Engineer: The target is 7,8-dihydroneopterin aldolase from Bacteroidales: MKSFIHIDDIRLHACHGVLPQEQLTGNDYIINVRVGYDISRAMYTDDVADTLNYAEVYNIIKEEMNVPSKLIEHVAGRITDHLMASYADITSITLRITKLNPPMGADCNGAGVEITVTRGDA

The starting nanobody, numbered sequentially along its chain, is: QLQLVESGGGLVQAGGSMRLSCAASGFSGYNWRGWHRQAPGKQRELVAKIGLVTIDYDDSVKGRFTISRDNTKNTVYLQMNSLKVEDTAVYYCAAAIYRGTKKYVYWGQGTQVTVSS

A model of the two together, with the target as the first chain:
């Protein structure tokens, strides 16, 4: 059985970017995360200790989003590194970070990155 | 038992190169690894760190130093090029382990790097 734990449409404000406006006043972001994790034990035991706590996953994402980077690619890497280091039983992470109303002169709702990392990647 | 062992330090002339190694036991290949340094009379400062997918450098070493990782040997390297006298310090290997959301940092014993003019 393959199983995943996910958090949809996390809304956070953060100051990532290379432009002074982005660094000083920031942008709103939407983050989606999907974490490969075997939930089969928790399906049997109904015990929170037997699964990945998505509140802790959220707190890690929030912590990393609060540390500015020039590129959201770098932020995505930091979140992924932090999650993989924190939980040995995570098998994969799909992470999507979208900057809303990006200062790029385009009429769009957002622009962002999506990465997938599997345990065992070098 | 968790251990970090540095090697590769010594004396080098300014403009020269040196490679530091940090072999670890008891750490997974997905822990954060890094190098810090402490010059005489100064605070210990970050030089470089490497995660699974990220690398960060202190601005003073960007373009001169390169951190790399060999997960098959559980070893992290710091290649130091274009060395300057101000790079003289004790260099410490570091690793971070998480237990849940709590972070624990482990240090090696340090290796002296001396850059002569």
């Amino acid at each position: 059985m393959k199983s995943f734990i996910h958090i949809d449409d996390i809304r956070l404000h953060a100051c990532h970017g290379v432009l002074p406006q982005e660094q000083l006043t920031g942008n709103d972001y939407i983050i989606n995360v999907r974490v490969g994790y075997d939930i089969s034990r928790a399906m049997y035991t109904d015990d929170v200790a037997d699964t990945l706590n998505y509140a802790e996953v959220y707190n890690i994402i929030k912590e990393e989003m609060n540390v500015p980077s020039k590129l959201i690619e770098h932020v995505a890497g930091r979140i992924t590194d932090h999650l993989m280091a924190s939980y040995a039983d995570i098998t994969s992470i799909t992470l999507r970070i979208t900057k809303l109303n990006p200062p790029m002169g385009a009429d769009c709702n957002g622009a962002g990155v999506e990465i997938t990392v599997t345990r065992g990647d070098a | 038992q968790l251990q970090l062992v540095e090697s590769g330090g010594g004396l080098v002339q300014a403009g020269g190169s040196m490679r530091l190694s940090c072999a670890a036991s008891g750490f997974s290949g997905y822990n954060w690894r890094g190098w810090h340094r402490q010059a005489p009379g100064k605070q210990r400062e970050l030089v470089a760190k490497i995660g699974l997918v990220t690398i960060d450098y202190d601005d003073s070493v960007k373009g001169r130093f390169t951190i790399s990782r060999d997960n098959t040997k559980n070893t992290v390297y710091l290649q130091m090029n274009s060395l300057k006298v101000e790079d003289t310090a004790v260099y410490y290997c570091a690793a971070a382990i998480y237990r849940g959301t709590k972070k624990y940092v482990y240090w090696g014993q340090g290796t002296q790097v001396t850059v002569s003019s």

Analyst: Every structure and binding effect here is inferred by computation, not observed.

Engineer: In the binder's CDR2, L52 rests on target M84 and hydrogen-bonds through its backbone to target D81, while D56 bonds to target H74. Does L52K+D56L tend to improve or spoil binding?

Analyst: It tends to spoil it in the predictions, with no reliable pose. Burying a lysine's charge or losing the histidine bond could each be responsible.

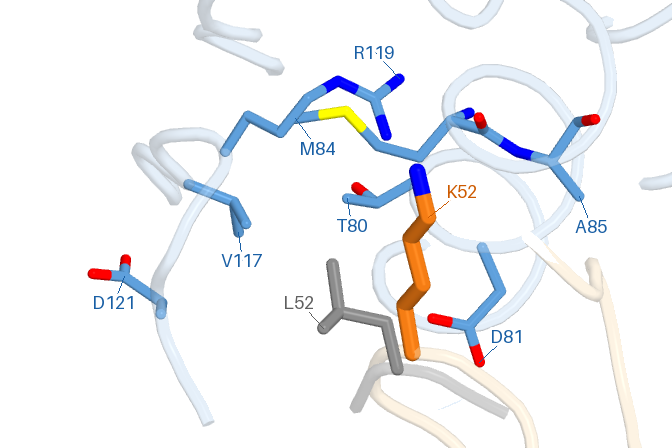
L52K laid onto the earlier pose, with the old side chain gray, the new one orange and target residues, including D81 and M84, blue. Only one of the repeated predictions is pictured each time, with dashes for its possible hydrogen bonds; the description keeps to bonds found in a majority of the models.

Engineer: Binder G51, in CDR2, grazes target D81. Would G51I be a gain or a loss?

Analyst: A predicted loss. The binder's placement becomes uncertain, perhaps because isoleucine needs more room than this position offers.

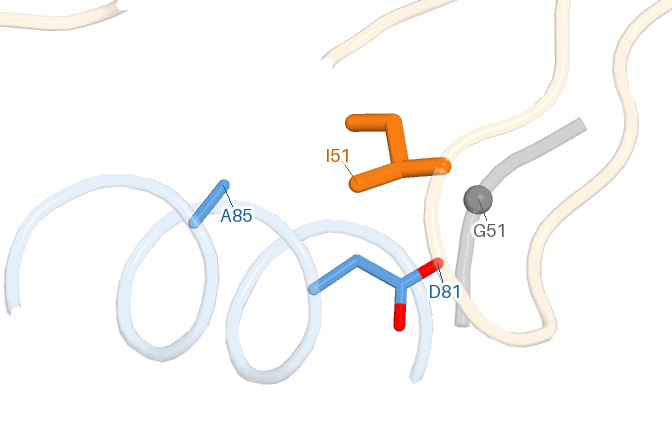
G51I with target D81 and A85.

Engineer: In CDR1, binder Y30 lies against target R119 and bonds to the backbone of target G120. Would the Y30F mutant bind weaker or stronger than the reference, still the starting design?

Analyst: Weaker, the model suggests, with no dependable pose. Phenylalanine lacks the hydroxyl that probably secures that bond.

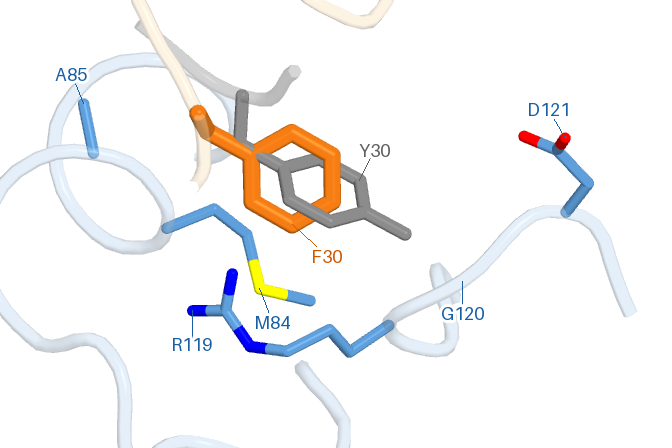
Y30F with target M84, R119 and G120.

Engineer: Binder W32, in CDR1, touches target D81. Binder T54, in CDR2, bonds to that aspartate and also meets target H74, G77 and R78. Does W32Y+T54R improve or spoil binding?

Analyst: It is predicted to spoil it, leaving the pose unresolved. Arginine may fit poorly against the target helix, but the two effects cannot be separated.

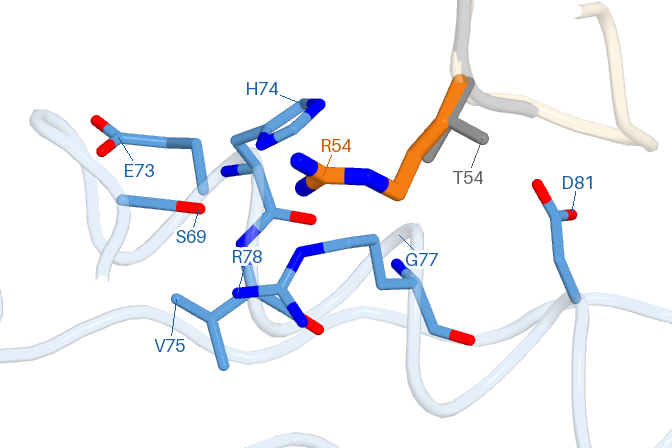
T54R laid onto the earlier pose, with target H74, G77, R78 and D81.

Engineer: Is D56G alone, at the binder residue that bonds to target H74, a gain or a loss?

Analyst: A computed loss, without a convincing pose. Glycine has no side chain to offer the histidine, suggesting that this bond matters.

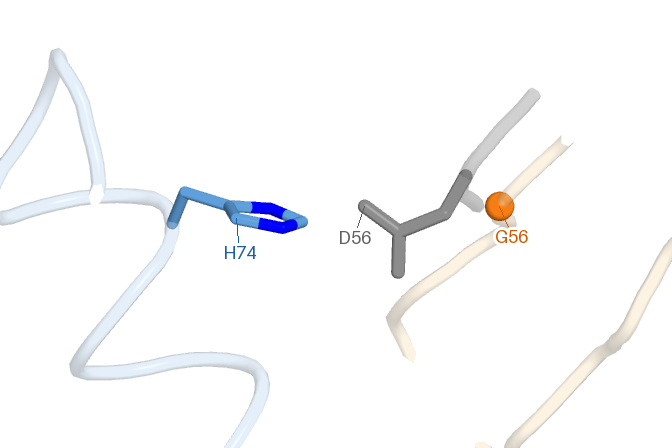
D56G with target H74.

Engineer: Binder G29, in CDR1, has no lasting contact with the target. Would G29N bind weaker or stronger?

Analyst: Stronger, by prediction, so it becomes the reference. N29 makes no consistent contact either, and binder W32 comes off target D81, so the contacts don't explain the gain.

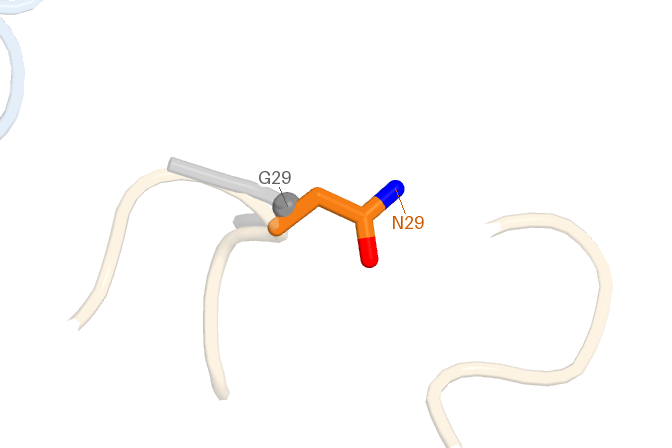
G29N, with no target residue near enough to draw.

Engineer: Binder Y30 now touches target M84 as well as R119 and G120, and binder G51 still skims target D81. Does Y30R+G51Y improve or spoil binding?

Analyst: It spoils predicted binding badly, and no trustworthy pose emerges. Crowding at position 51 and losing the ring at 30 are both plausible causes.

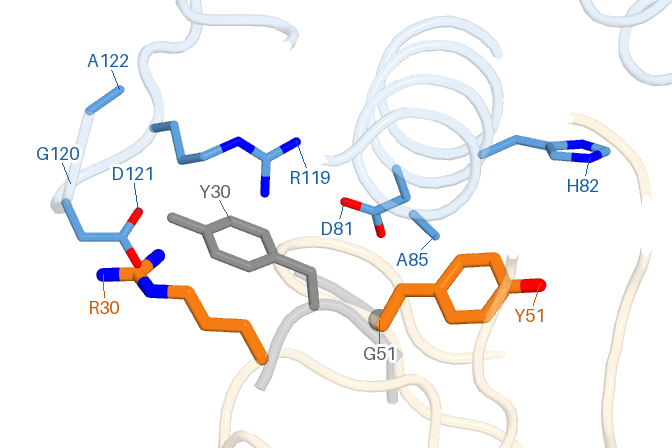
Y30R+G51Y with target D81, H82, R119 and G120.

Engineer: With binder Y30 making those same contacts, is Y30F a gain or a loss on the G29N reference?

Analyst: A predicted loss. F30 stays against target R119 but gives up M84 and the G120 bond, again pointing to the hydroxyl.

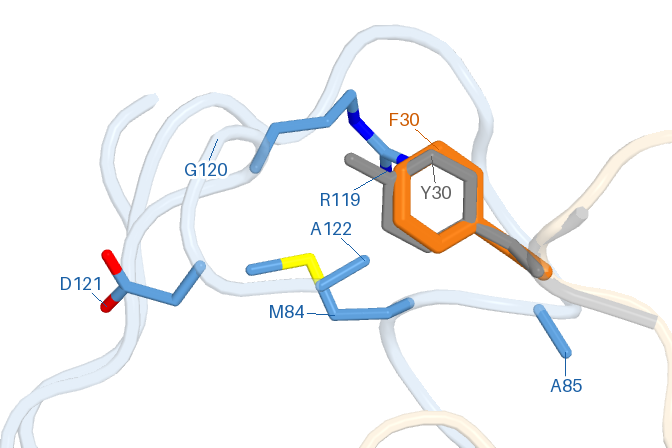
Y30F with target M84, R119 and G120.

Engineer: Binder N31, in CDR1, only brushes target A85. Would N31L bind weaker or stronger than the reference?

Analyst: Far stronger in the model, and it joins G29N in the reference. L31 settles against target D81, H82 and A85. Binder N29 now bonds to target R119 and the backbones of M84 and A85, while binder Y30 loses its contacts. Leucine's nonpolar surface probably seats the loop on the helix, bringing the asparagine within reach.

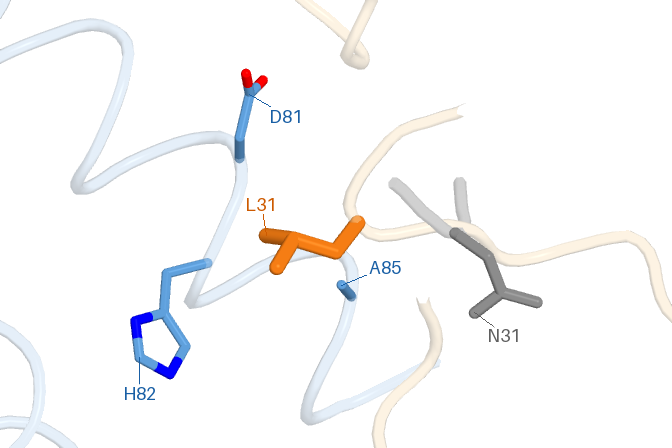
N31L with target D81, H82 and A85.

Engineer: Binder G51 remains in marginal contact with target D81. Does G51R improve or spoil binding?

Analyst: It is expected to spoil it severely, with no clear pose. Despite the opposite charge nearby, arginine fares poorly like the other replacements here, suggesting a need for glycine's size or backbone flexibility.

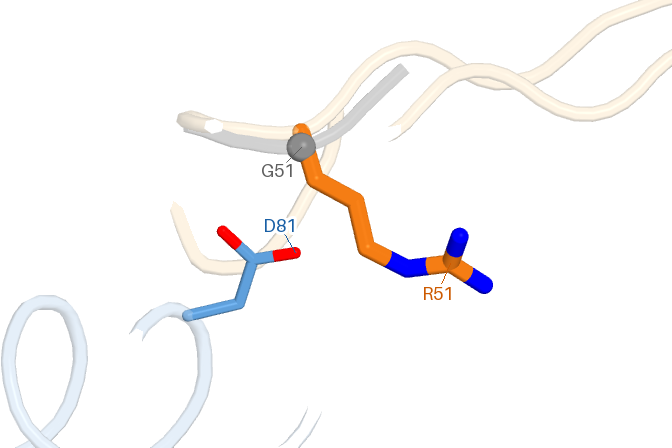
G51R with target D81.

Engineer: In CDR2, binder V53 nestles among target G77, T80 and V117, its backbone bonded to target D81. Is V53R a gain or a loss?

Analyst: A modelled loss. R53 forms a salt bridge with target D81, but the pose shifts and binder residues 52 and 53 lose their backbone bonds to it. The charge pair apparently cannot make up for those bonds and valine's fit.

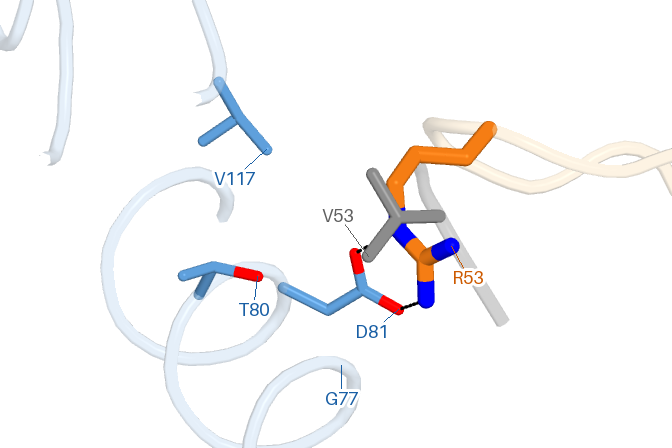
V53R with target G77, T80, D81 and V117.

Engineer: Binder L52 touches target M84 and A122 and bonds to D81. In CDR3, binder Y98 bonds to target H82 and leans on H82 and A85. Would L52Y+Y98A bind weaker or stronger?

Analyst: Stronger, as computed, and both edits enter the reference. Y52 keeps the backbone bond, spreads over target D81, M84, V117, R119 and A122, and bonds to the G120 backbone. A98 hardly reaches the target, but the backbone of binder G100 now bonds to target H82 and S86. The broader ring, a resettled CDR3 or both could be helping.

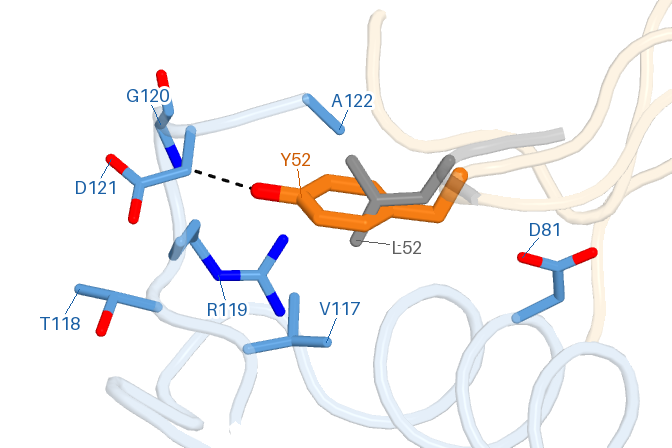
L52Y with target D81, V117, R119, G120 and A122.

Engineer: Binder T54 sits on target G77 and bonds to D81, while binder A98 grazes target H82, A85 and S86. Does T54D+A98Q improve or spoil binding?

Analyst: It spoils it greatly in the predictions, and the pose is uncertain. Repulsion between the new aspartate and target D81 is plausible, though glutamine may also disturb CDR3.

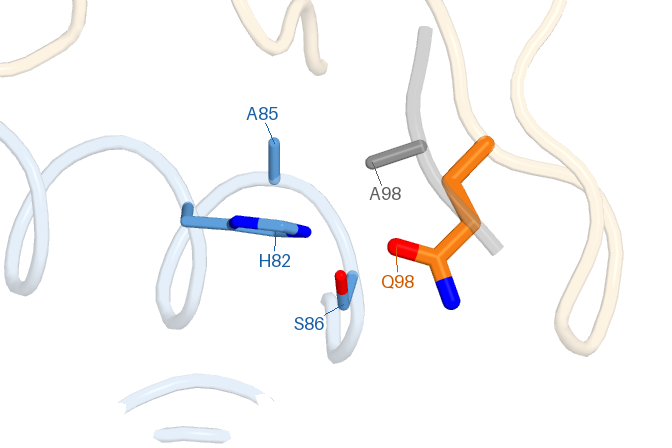
A98Q laid onto the earlier pose, with target H82, A85 and S86.

Engineer: Binder V53 still lies among target G77, T80 and V117, and binder R99, in CDR3, just reaches target S86. Is V53F+R99Q a gain or a loss?

Analyst: A predicted loss. Q99 stays peripheral. F53 leaves target G77 and reaches D121 and A122, while binder Y52 comes off target V117 and R119. The neighbouring rings may compete for space, though R99Q could contribute.

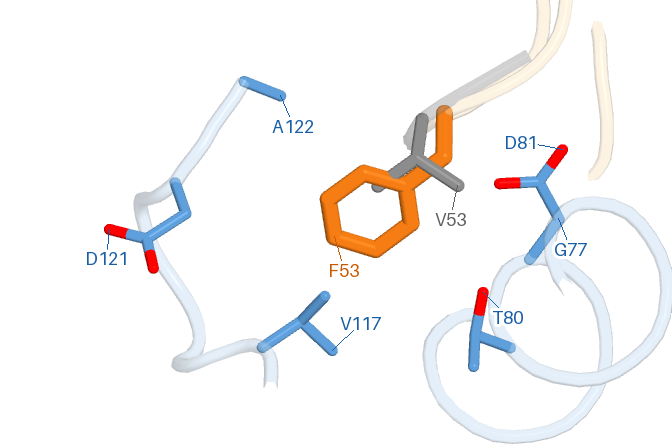
V53F with target T80, V117, D121 and A122.

Engineer: Would T54R alone, replacing the threonine on target G77 and D81, bind weaker or stronger?

Analyst: Weaker, the model suggests. R54 lies along target H74, G77 and R78 and bonds to H74, but binder D56 loses its own bond there, and binder K103 loses a salt bridge to target E63. Arginine seems to displace a useful partner.

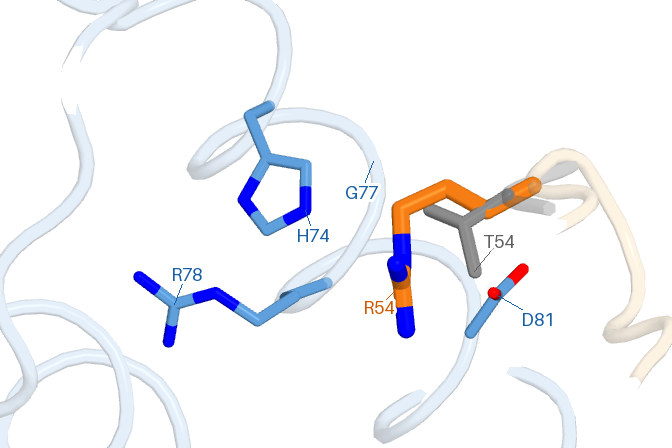
T54R with target H74, G77, R78 and D81.

Engineer: Binder T101, in CDR3, touches target N59 and I60. Does V53T+T101M, which also replaces the valine against target G77, T80 and V117, improve or spoil binding?

Analyst: It tends to spoil predicted binding. T53 adds bonds to target D81 and the G77 backbone but leaves T80. M101 trades target I60 for E63, which loses its salt bridge to binder K103. Either edit could carry the cost.

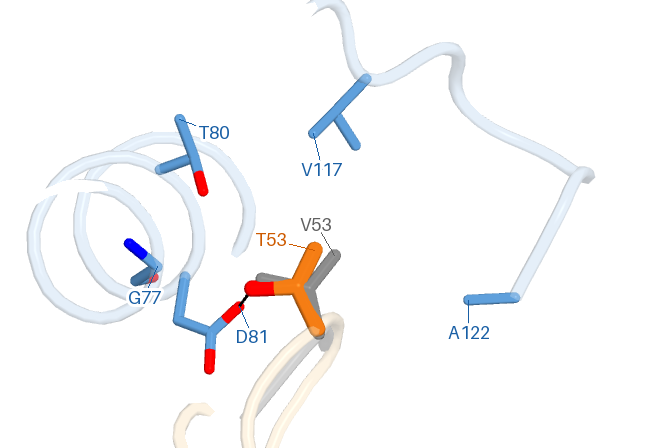
V53T with target G77, T80, D81 and V117.

Engineer: Is V53S alone, at that same packed valine, a gain or a loss?

Analyst: A computed loss. Serine adds a bond to target D81 but gives up the packing against G77, T80 and V117. Nonpolar fit seems worth more here than another hydrogen bond.

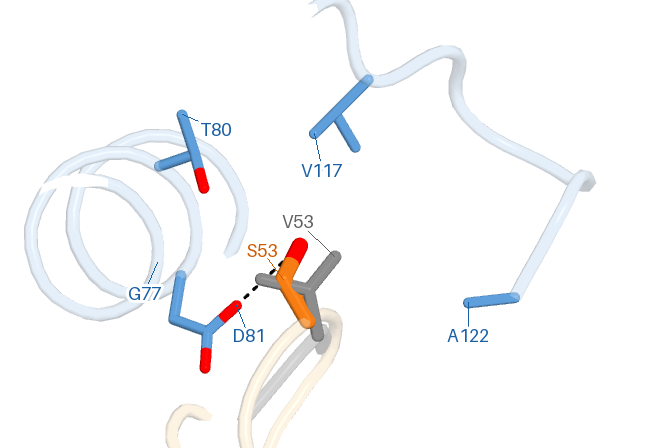
V53S with target G77, T80, D81 and V117.

Engineer: Binder L31 rests on target D81, H82 and A85. Would L31E bind weaker or stronger?

Analyst: Weaker, by prediction. E31 only skims target A85, and binder N29 loses its bonds to the target backbone, although binder Y30 and W32 pick up contacts. A negative charge near target D81 probably unseats the loop.

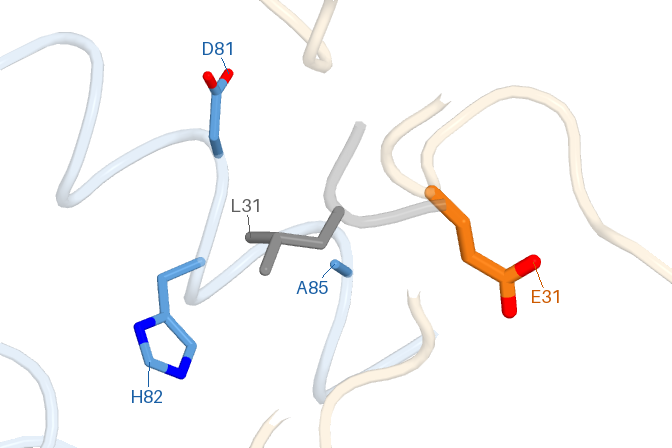
L31E with target D81, H82 and A85.

Engineer: Which design ranks best overall?

Analyst: G29N+N31L+L52Y+Y98A, predicted to bind far better than the start, with a confidently modelled interface: QLQLVESGGGLVQAGGSMRLSCAASGFSNYLWRGWHRQAPGKQRELVAKIGYVTIDYDDSVKGRFTISRDNTKNTVYLQMNSLKVEDTAVYYCAAAIARGTKKYVYWGQGTQVTVSS

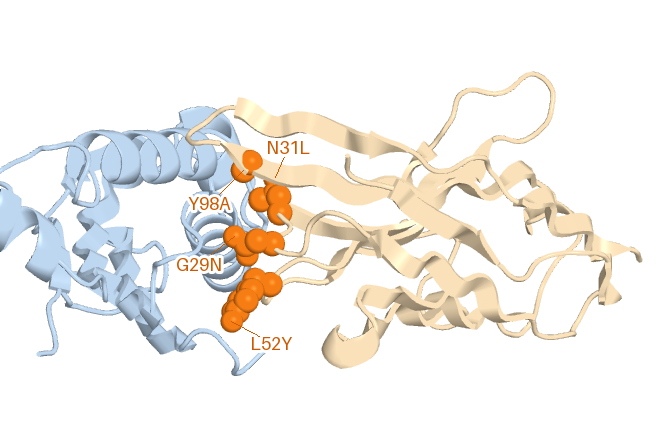
The final complex, target pale blue and binder pale orange, with side chains that differ from the start as orange spheres.

Engineer: What does this target want from a binder?

Analyst: The predictions favor a close fit along the target helix from H74 to S86, centred on D81. In the binder's CDR1, that means nonpolar leucine at 31 and asparagine at 29 to bond to the target backbone. In CDR2, they favor glycine at 51, compact, nonpolar valine at 53, threonine at 54 and aspartate at 56 facing target H74. Tyrosine at 52 and alanine at 98 are supported only as a pair. CDR3 completes the modelled interface through G100's backbone, T101's packing and K103's salt bridges to target E63 and E64.

They disfavor bulk at binder position 51, large or polar replacements at 53, and new charges of either sign crowded around target D81.